The target is an OmpA family protein from Brevundimonas.

Target sequence: MGKGLKFRSLAFASLMLFCLDSPVKAQQAEGGGSRAVVSRVQFIGPMIALDEVFREGVKRTARRVTGVEGCRAPCTPLRPGMRVTVVGHSHFRDTKEMDRAMRSQIRANLVRELLVEGGIPADRVWTIACGDAVAWAVNDERVEIVVEPENAQPTCG

Starting minibinder: MKKSSKDYVIIDKSGNEVTLEDLKEYLKKMEEEGYSKESIDLMKEFIDQVEKKKKPNIVLPFNL

The two are predicted to dock like this:
């Protein structure tokens, strides 16, 4: 029987037909379509890896922003003229500023790769490593997935 | 010197281009200067990510 979970996509073949018939169209115009954080990915302490559940969550975010999978409001689809910016953070103490910067970049790169695997064109995904530049009191070991105009200046906060 | 359409896009905090060779040279200095295993492992992981990517879009928050 193999790994049936990997073939759940075959069950979605029927879902593909439903997507062609009745996509979730009403969500596209809401909110004016400017910059939005569509997901936050939490890392544990100094880790630069994600377990499989979180990795699949990132791929699902990619499917939602490309319209392959429905999304709940507020929705920010990746319309023409928009890009995805992956914003890495790390405030893990007892490490050098360069280590925090590097960790934030490595995290952003991982999330970018997962988004590309999930269907976002590679040339529409940017990364920015913020290290500890944005002081946040709790759980600053995160990556933010942002949809924004492609001509916007990337920002850490 | 001449690159195809697949230039590395690694820019430091000052806006200067950083090459893969610059990163590898920096890693060598870290090893010679006795940086912690964690610092060295992070740089190795970053270099590995850069080597495997085509056209990474990276803006570093520091200068080498």
């Amino acid at each position: 029987m193999g790994k049936g979970l990997k073939f759940r996509s075959l069950a979605f073949a029927s879902l593909m037909l439903f997507c062609l018939d009745s996509p979730v169209k009403a969500q596209q115009a809401e909110g004016g379509g400017s910059r939005a954080v569509v997901s936050r990915v939490q890392f544990i302490g100094p880790m630069i890896a994600l377990d499989e559940v979180f990795r699949e969550g990132v791929k699902r975010t990619a499917r939602r922003v490309t319209g392959v999978e429905g999304c709940r409001a507020p929705c920010t689809p990746l319309r023409p003229g928009m890009r995805v910016t992956v914003v890495g953070h790390s405030h893990f103490r007892d490490t050098k500023e360069m280590d925090r910067a590097m960790r934030s970049q490595i995290r952003a790169n991982l999330v970018r790769e997962l988004l590309v695997e999930g269907g976002i064109p590679a040339d529409r995904v940017w990364t920015i490593a913020c290290g500890d530049a944005v002081a946040w009191a709790v759980n600053d070991e995160r990556v933010e997935i942002v949809v924004e105009p492609e001509n916007a200046q990337p920002t850490c906060g | 010197m001449k690159k195809s359409s697949k230039d590395y896009v690694i820019i430091d905090k000052s806006g200067n281009e950083v090459t893969l060779e610059d990163l590898k040279e920096y890693l060598k200095k870290m090893e010679e200067e006795g940086y912690s295993k964690e610092s060295i492992d992070l740089m190795k992981e970053f270099i590995d990510q850069v080597e495997k990517k085509k056209k990474p879009n990276i803006v570093l928050p520091f200068n080498l």

All structures and binding outcomes described here are computed predictions, not experimental measurements.

## Variant 1: Positions 30 and 62

What do p.Met30Leu and p.Phe62Tyr do to the starting design, our first template?

Prediction: The variant comes out far behind. In the template, both binder residues rest against target Met98, and Phe62, in a loop, also meets target Ala101 and Met102. The variant cannot be placed reliably on the target. Tyrosine's hydroxyl may suit this greasy patch poorly, but the branched leucine could also be responsible.

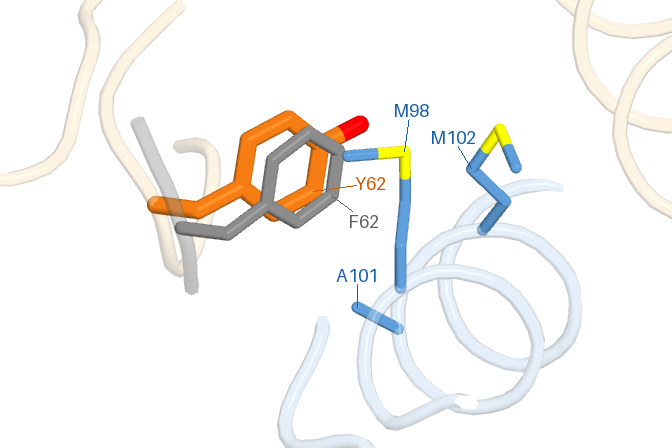
The p.Phe62Tyr edit beside target Met98, Ala101 and Met102, with the old side chain gray, the new one orange and target residues blue. Here and below, any dashes link polar atoms that lie close in one sampled model; a bond that most other predictions lack is treated as absent in the text.

## Variant 2: Position 49

How does p.Gln49Met fare in the binder's second helix?

Prediction: This edit is predicted to diminish binding. Gln49 lies against target Ile106 and Asn109, hydrogen bonding to the backbone of the former and to Asn109 as well. The variant has no dependable bound structure. Methionine offers similar reach without an amide, so losing those bonds is a likely cause.

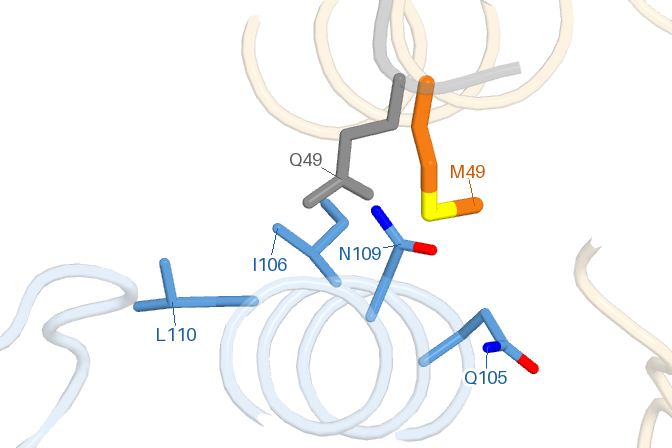
The p.Gln49Met edit with target Gln105, Ile106, Asn109 and Leu110.

## Variant 3: Position 53

What happens with p.Lys53Arg, in the loop after that helix?

Prediction: The variant finishes about level, and the template stays. Lys53 touches target Asn109 and Glu113, close to the positive charge of target Arg112. Arginine keeps the Glu113 contact and hydrogen bonds to the Asn109 backbone, but the potential repulsion from Arg112 remains.

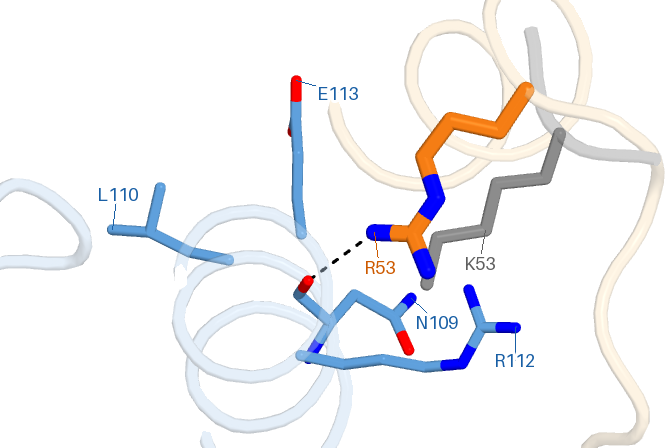
The p.Lys53Arg edit among target Asn109, Arg112 and Glu113.

## Variant 4: Positions 5 and 7

Do p.Ser5Lys and p.Asp7Gly, near the binder's N-terminus, matter?

Prediction: The pair comes out behind, with an uncertain placement on the target. Neither original loop residue touches the target consistently, so the contacts do not explain this result.

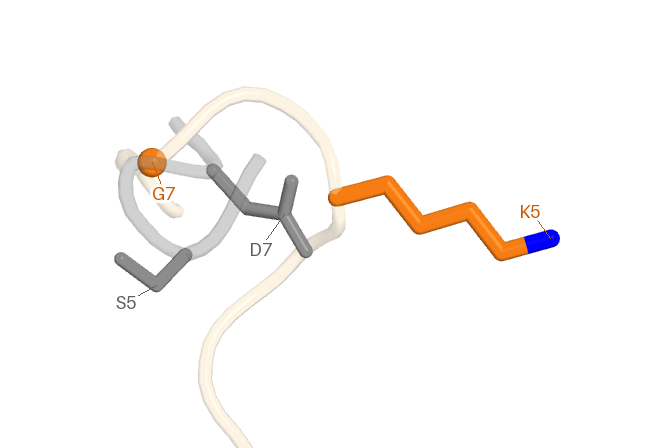
The p.Ser5Lys and p.Asp7Gly edits laid onto the template's pose, with no target residue near enough to draw.

## Variant 5: Positions 26 and 55

What follows from p.Tyr26Glu with p.Lys55Arg?

Prediction: Binding is predicted to stay much the same, so neither edit is kept. Tyr26, in the first helix, leans on target Met98, while glutamate finds no lasting partner. Loop residue 55 only grazes target Arg112 in either form. The binder shifts, bringing its Pro56 against Arg112 and taking its Phe62 off Met98. The Tyr26 contact seems dispensable in this setting.

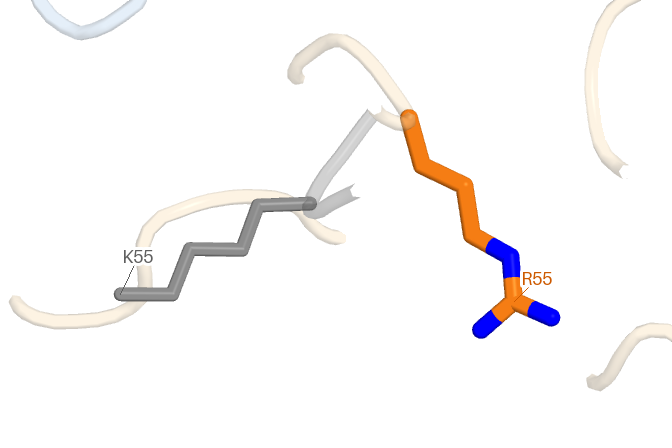
The p.Lys55Arg edit, with no target residue near enough to draw.

## Variant 6: Positions 35 and 60

How do the loop edits p.Tyr35Trp and p.Leu60Ile compare with the template?

Prediction: They fall behind it. The larger tryptophan keeps tyrosine's contact with target Lys96 and also reaches target Met98, while residue 60 skims target Gln105 before and after. Target Met102 gains binder Leu42 as a neighbor but loses binder Phe46. That exchange may cost more than the bigger ring earns.

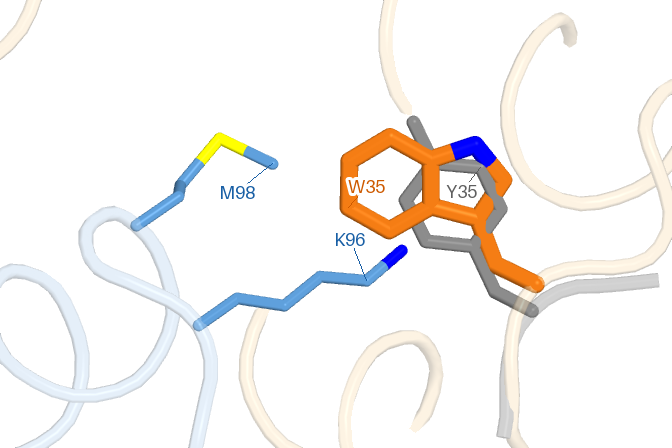
The p.Tyr35Trp edit beside target Lys96 and Met98.

## Variant 7: Positions 26 and 62

What is the effect of p.Tyr26Asn plus p.Phe62Val?

Prediction: Together they are predicted to diminish binding sharply. Both remove an aromatic ring from target Met98, and no trustworthy complex emerges. Since variant 5 tolerates losing Tyr26, suspicion leans toward valine, which may be too short to cover target Met98, Ala101 and Met102. Neither edit is tested alone, however.

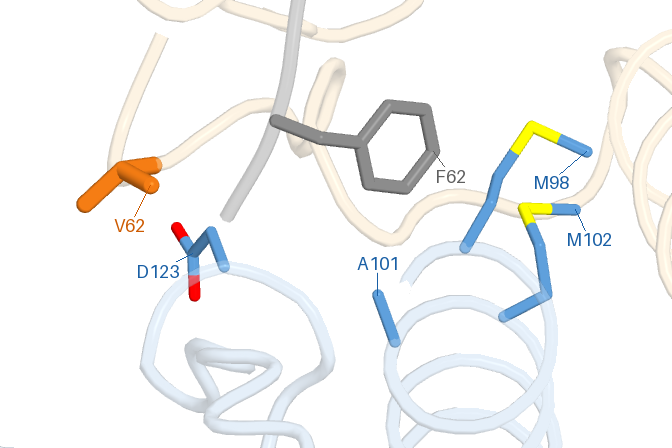
The p.Phe62Val edit laid onto the template's pose, near target Met98, Ala101 and Met102.

## Variant 8: Positions 38 and 49

Where do p.Glu38Gly and p.Gln49Glu leave the design?

Prediction: It ends up far behind, without a convincing binding position. Binder Glu38 forms a salt bridge with target Arg103, which glycine cannot do, and glycine also tends to loosen helices. At position 49, charged glutamate cannot donate glutamine's hydrogen bond to the target Ile106 backbone. Either change could contribute.

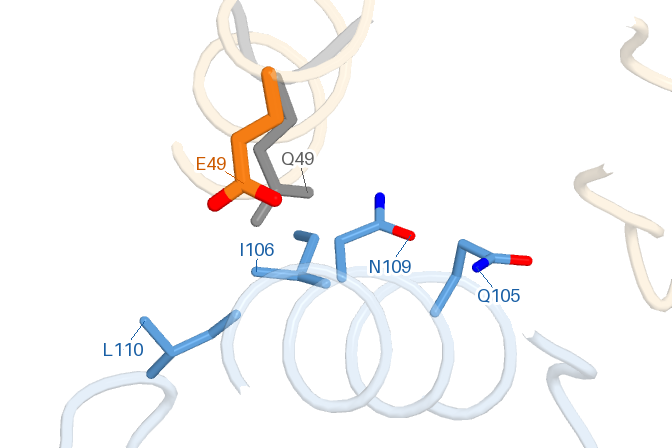
The p.Gln49Glu edit laid onto the template's pose, near target Ile106 and Asn109.

## Variant 9: Position 42

What does p.Leu42Ile do in the second helix?

Prediction: This single edit puts the variant far behind. Leu42 nestles among target Asp99, Arg103 and Ile106, whereas the isoleucine version has no reliable fit. The two side chains are equally large and both hydrophobic, but isoleucine branches closer to the backbone. Shape therefore appears to matter greatly here.

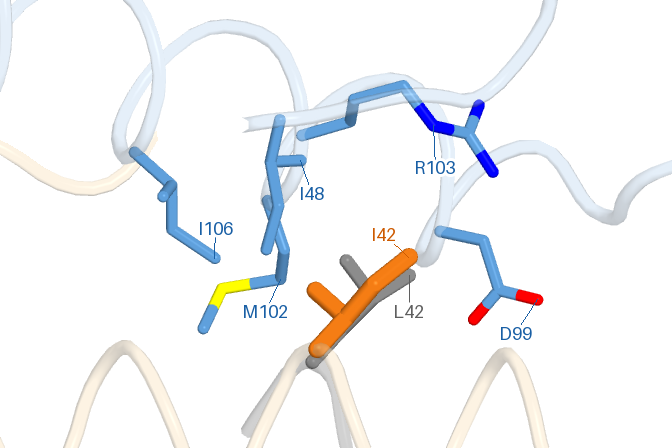
The p.Leu42Ile edit among target Asp99, Met102, Arg103 and Ile106.

## Variant 10: Positions 39 and 53

How does the design respond to p.Ser39Ala and p.Lys53Met?

Prediction: The pair is predicted to boost binding greatly, and it becomes the template. In the second helix, alanine gives up serine's hydrogen bond to target Asp99 and only brushes that residue. Met53 keeps lysine's contacts with target Asn109 and Glu113 and now settles against target Arg112 too.

Elsewhere, binder Lys55 gains a salt bridge to target Asp123, and binder Val59 meets target Trp126. Binder Met30 leaves target Met98, Ile58 eases off target Gln105, and Asn57 loses a hydrogen bond to target Thr127. Removing the positive charge beside Arg112, which variant 3 retains, plausibly helps. Alanine also favors helices, though, and the credit cannot be divided.

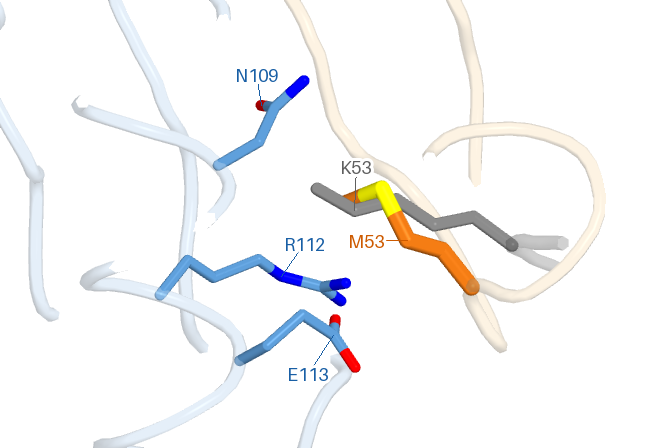
The p.Lys53Met edit with target Asn109, Arg112 and Glu113.

## Variant 11: Position 43

What comes of adding p.Met43Phe to this template?

Prediction: The variant comes out ahead and is carried forward. Both side chains reach from the second helix to target Met102, and binder Lys55 picks up a contact with target Ala122. A broad, rigid ring may cover the target's methionine better than a flexible chain does.

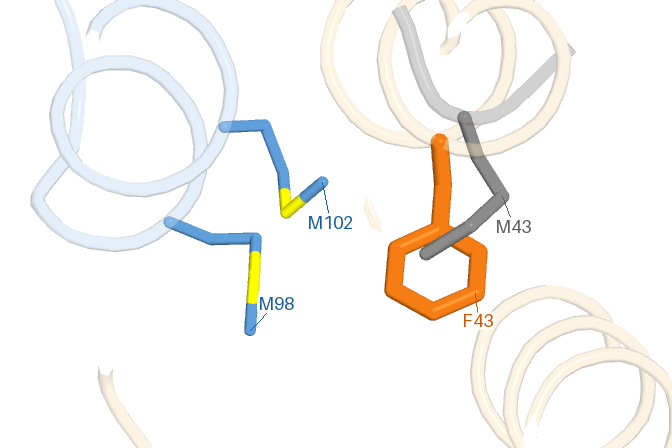
The p.Met43Phe edit beside target Met98 and Met102.

## Variant 12: Positions 9 and 42

What do p.Val9Pro and p.Leu42Asn change?

Prediction: They are predicted to diminish binding substantially. Proline keeps valine's contact with target Trp126, but removes a backbone hydrogen bond donor from the binder's first strand. Asn42 still meets target Ile106 yet loses leucine's contact with target Asp99. Binder Asn57 gains a hydrogen bond to the target Val125 backbone. A disturbed strand or a poorer fit at position 42 could outweigh that gain.

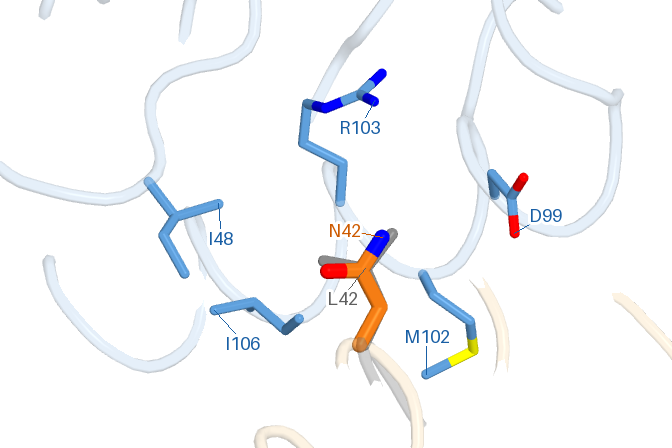
The p.Leu42Asn edit among target Asp99, Met102, Arg103 and Ile106.

## Variant 13: Position 58

How does p.Ile58Tyr play out in the binder's second strand?

Prediction: The variant trails by a wide margin. Ile58 only skirts target Gln105, Asn109, Trp126 and Thr127, while tyrosine presses against Gln105 and Thr127. Binder Leu42 and Glu45 gain contact with target Ile48, but binder Val9 loses target Trp126 and binder Lys55 loses target Ala122. The bulky ring may be forcing a less favorable fit.

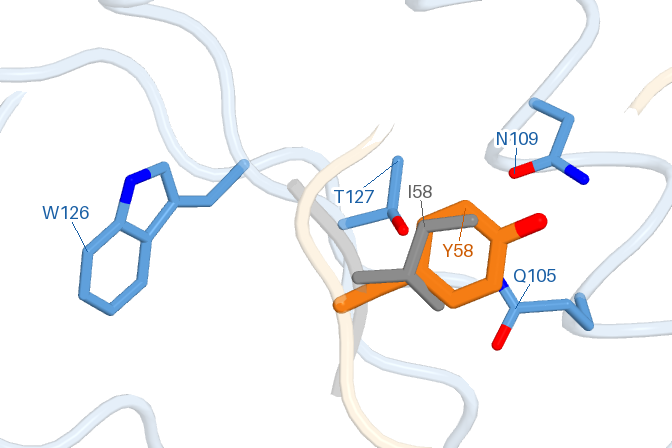
The p.Ile58Tyr edit with target Gln105, Asn109, Trp126 and Thr127.

## Variant 14: Positions 36 and 49

What results from p.Ser36Asn with p.Gln49Ile?

Prediction: A large drop in binding is expected. Loop residue 36 goes from no regular target contact to a faint one with target Asp99. Ile49 still lies against target Ile106 and Asn109 but makes neither of glutamine's hydrogen bonds. Alongside variant 2, this suggests that nonpolar contact cannot replace them.

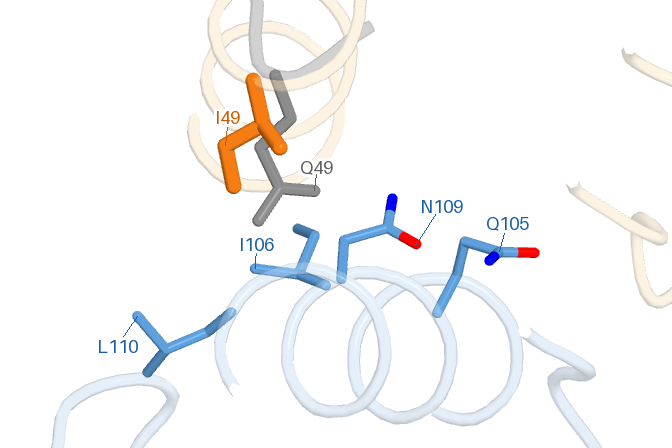
The p.Gln49Ile edit with target Gln105, Ile106, Asn109 and Leu110.

## Variant 15: Positions 45 and 46

How does the second helix take p.Glu45Pro and p.Phe46Arg?

Prediction: This variant lands far behind. In the template, Glu45 touches target Ile106, and Phe46 covers target Met102, Gln105 and Ile106. After the edits, the bound arrangement is uncertain. Proline can kink a helix, and arginine brings charge to a largely nonpolar patch, so either could be disruptive.

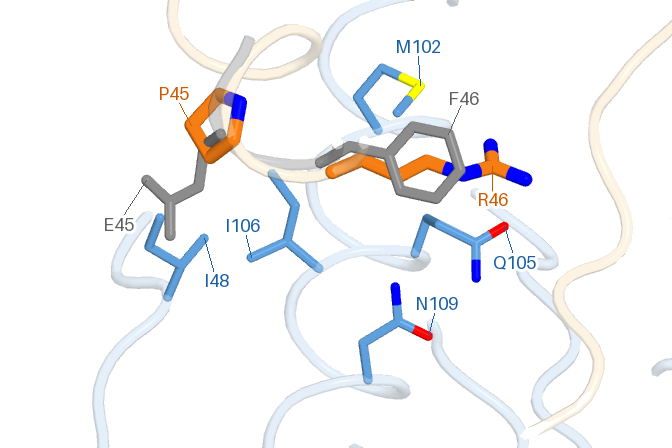
The p.Phe46Arg and p.Glu45Pro edits laid onto the template's pose, near target Met102, Gln105 and Ile106.

## Variant 16: Positions 9 and 38

What happens when p.Val9Thr joins p.Glu38Leu?

Prediction: The combination is predicted to boost binding and becomes the template. Threonine, shaped like valine, stays against target Trp126. Glu38 bridges to target Arg103 but also sits near the like-charged target Asp99; leucine gives up the bridge and rests on Asp99 instead. Binder Asn57 gains a hydrogen bond to the target Val125 backbone, while binder Lys55 loses close contact with target Ala122 and Asp123. Relieving repulsion may be worth more than the salt bridge, though threonine could share the credit.

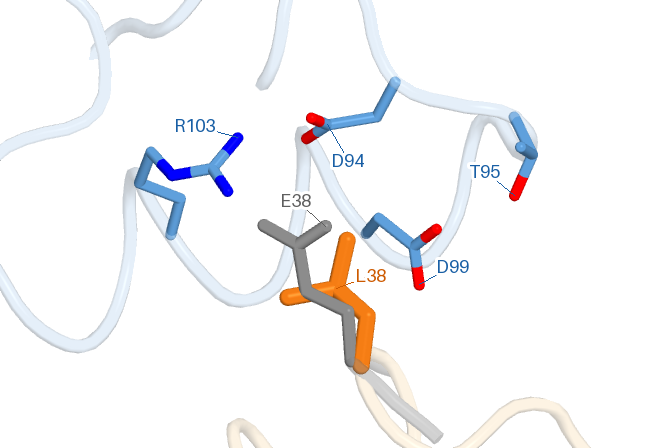
The p.Glu38Leu edit near target Asp99 and Arg103.

## Variant 17: Positions 26 and 46

How do p.Tyr26Gln and p.Phe46Leu fare?

Prediction: The pair comes out behind and is not kept. Gln26 loses tyrosine's contact with target Met98, and Leu46 keeps target Gln105 but no longer reaches target Met102. Binder Phe43 also leaves Met98, although binder Lys55 regains target Asp123. Thinner cover over the two methionines is a plausible explanation.

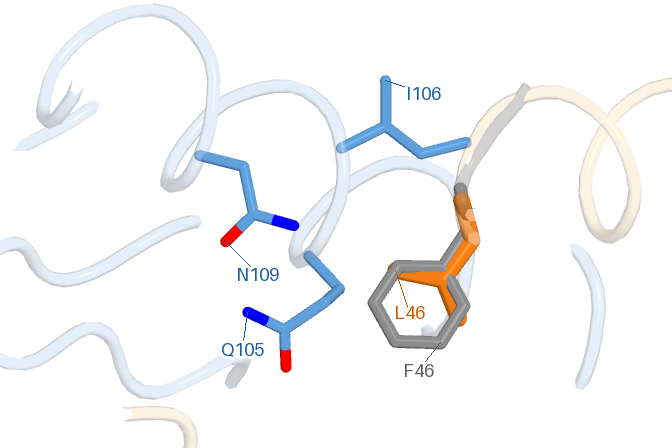
The p.Phe46Leu edit, with the template laid onto the new pose, near target Gln105, Ile106 and Asn109.

## What the predictions favor

The best design is variant 16, which carries p.Val9Thr, p.Glu38Leu, p.Ser39Ala, p.Met43Phe and p.Lys53Met. It comes out far ahead of the starting design, with a confidently modelled interface.

Final sequence: MKKSSKDYTIIDKSGNEVTLEDLKEYLKKMEEEGYSKLAIDLFKEFIDQVEKMKKPNIVLPFNL

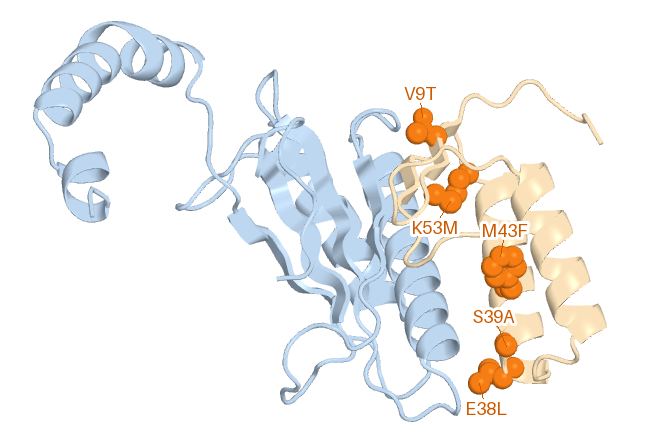
The final complex, with the target pale blue, the binder pale orange and side chains that differ from the start as orange spheres.

The predictions favor aromatic cover for target Met98 and Met102, supplied by binder Phe43, Phe46 and Phe62, with Tyr26 apparently more expendable. Only Phe43's benefit is isolated by a single edit. Along the same target helix, they favor leucine at binder position 42, against Asp99, Met102 and Ile106, and glutamine at 49, hydrogen bonding to Asn109 and the Ile106 backbone.

Uncharged side chains appear to suit the charged spots: binder Leu38 and Ala39 near target Asp99, and binder Met53 by target Arg112, although each arrives with another edit. Binder Asn57 and Val59 pair with the target strand through backbone hydrogen bonds to Thr127, and join binder Thr9 and Ile11 around target Trp126.

The predictions argue against reshaping binder Leu42, removing the Gln49 amide or putting a bulky ring at 58. Less directly, they discourage shrinking Phe46 or Phe62, keeping like charges beside target Asp99 and Arg112, and placing proline or glycine within the binder's helices and strands.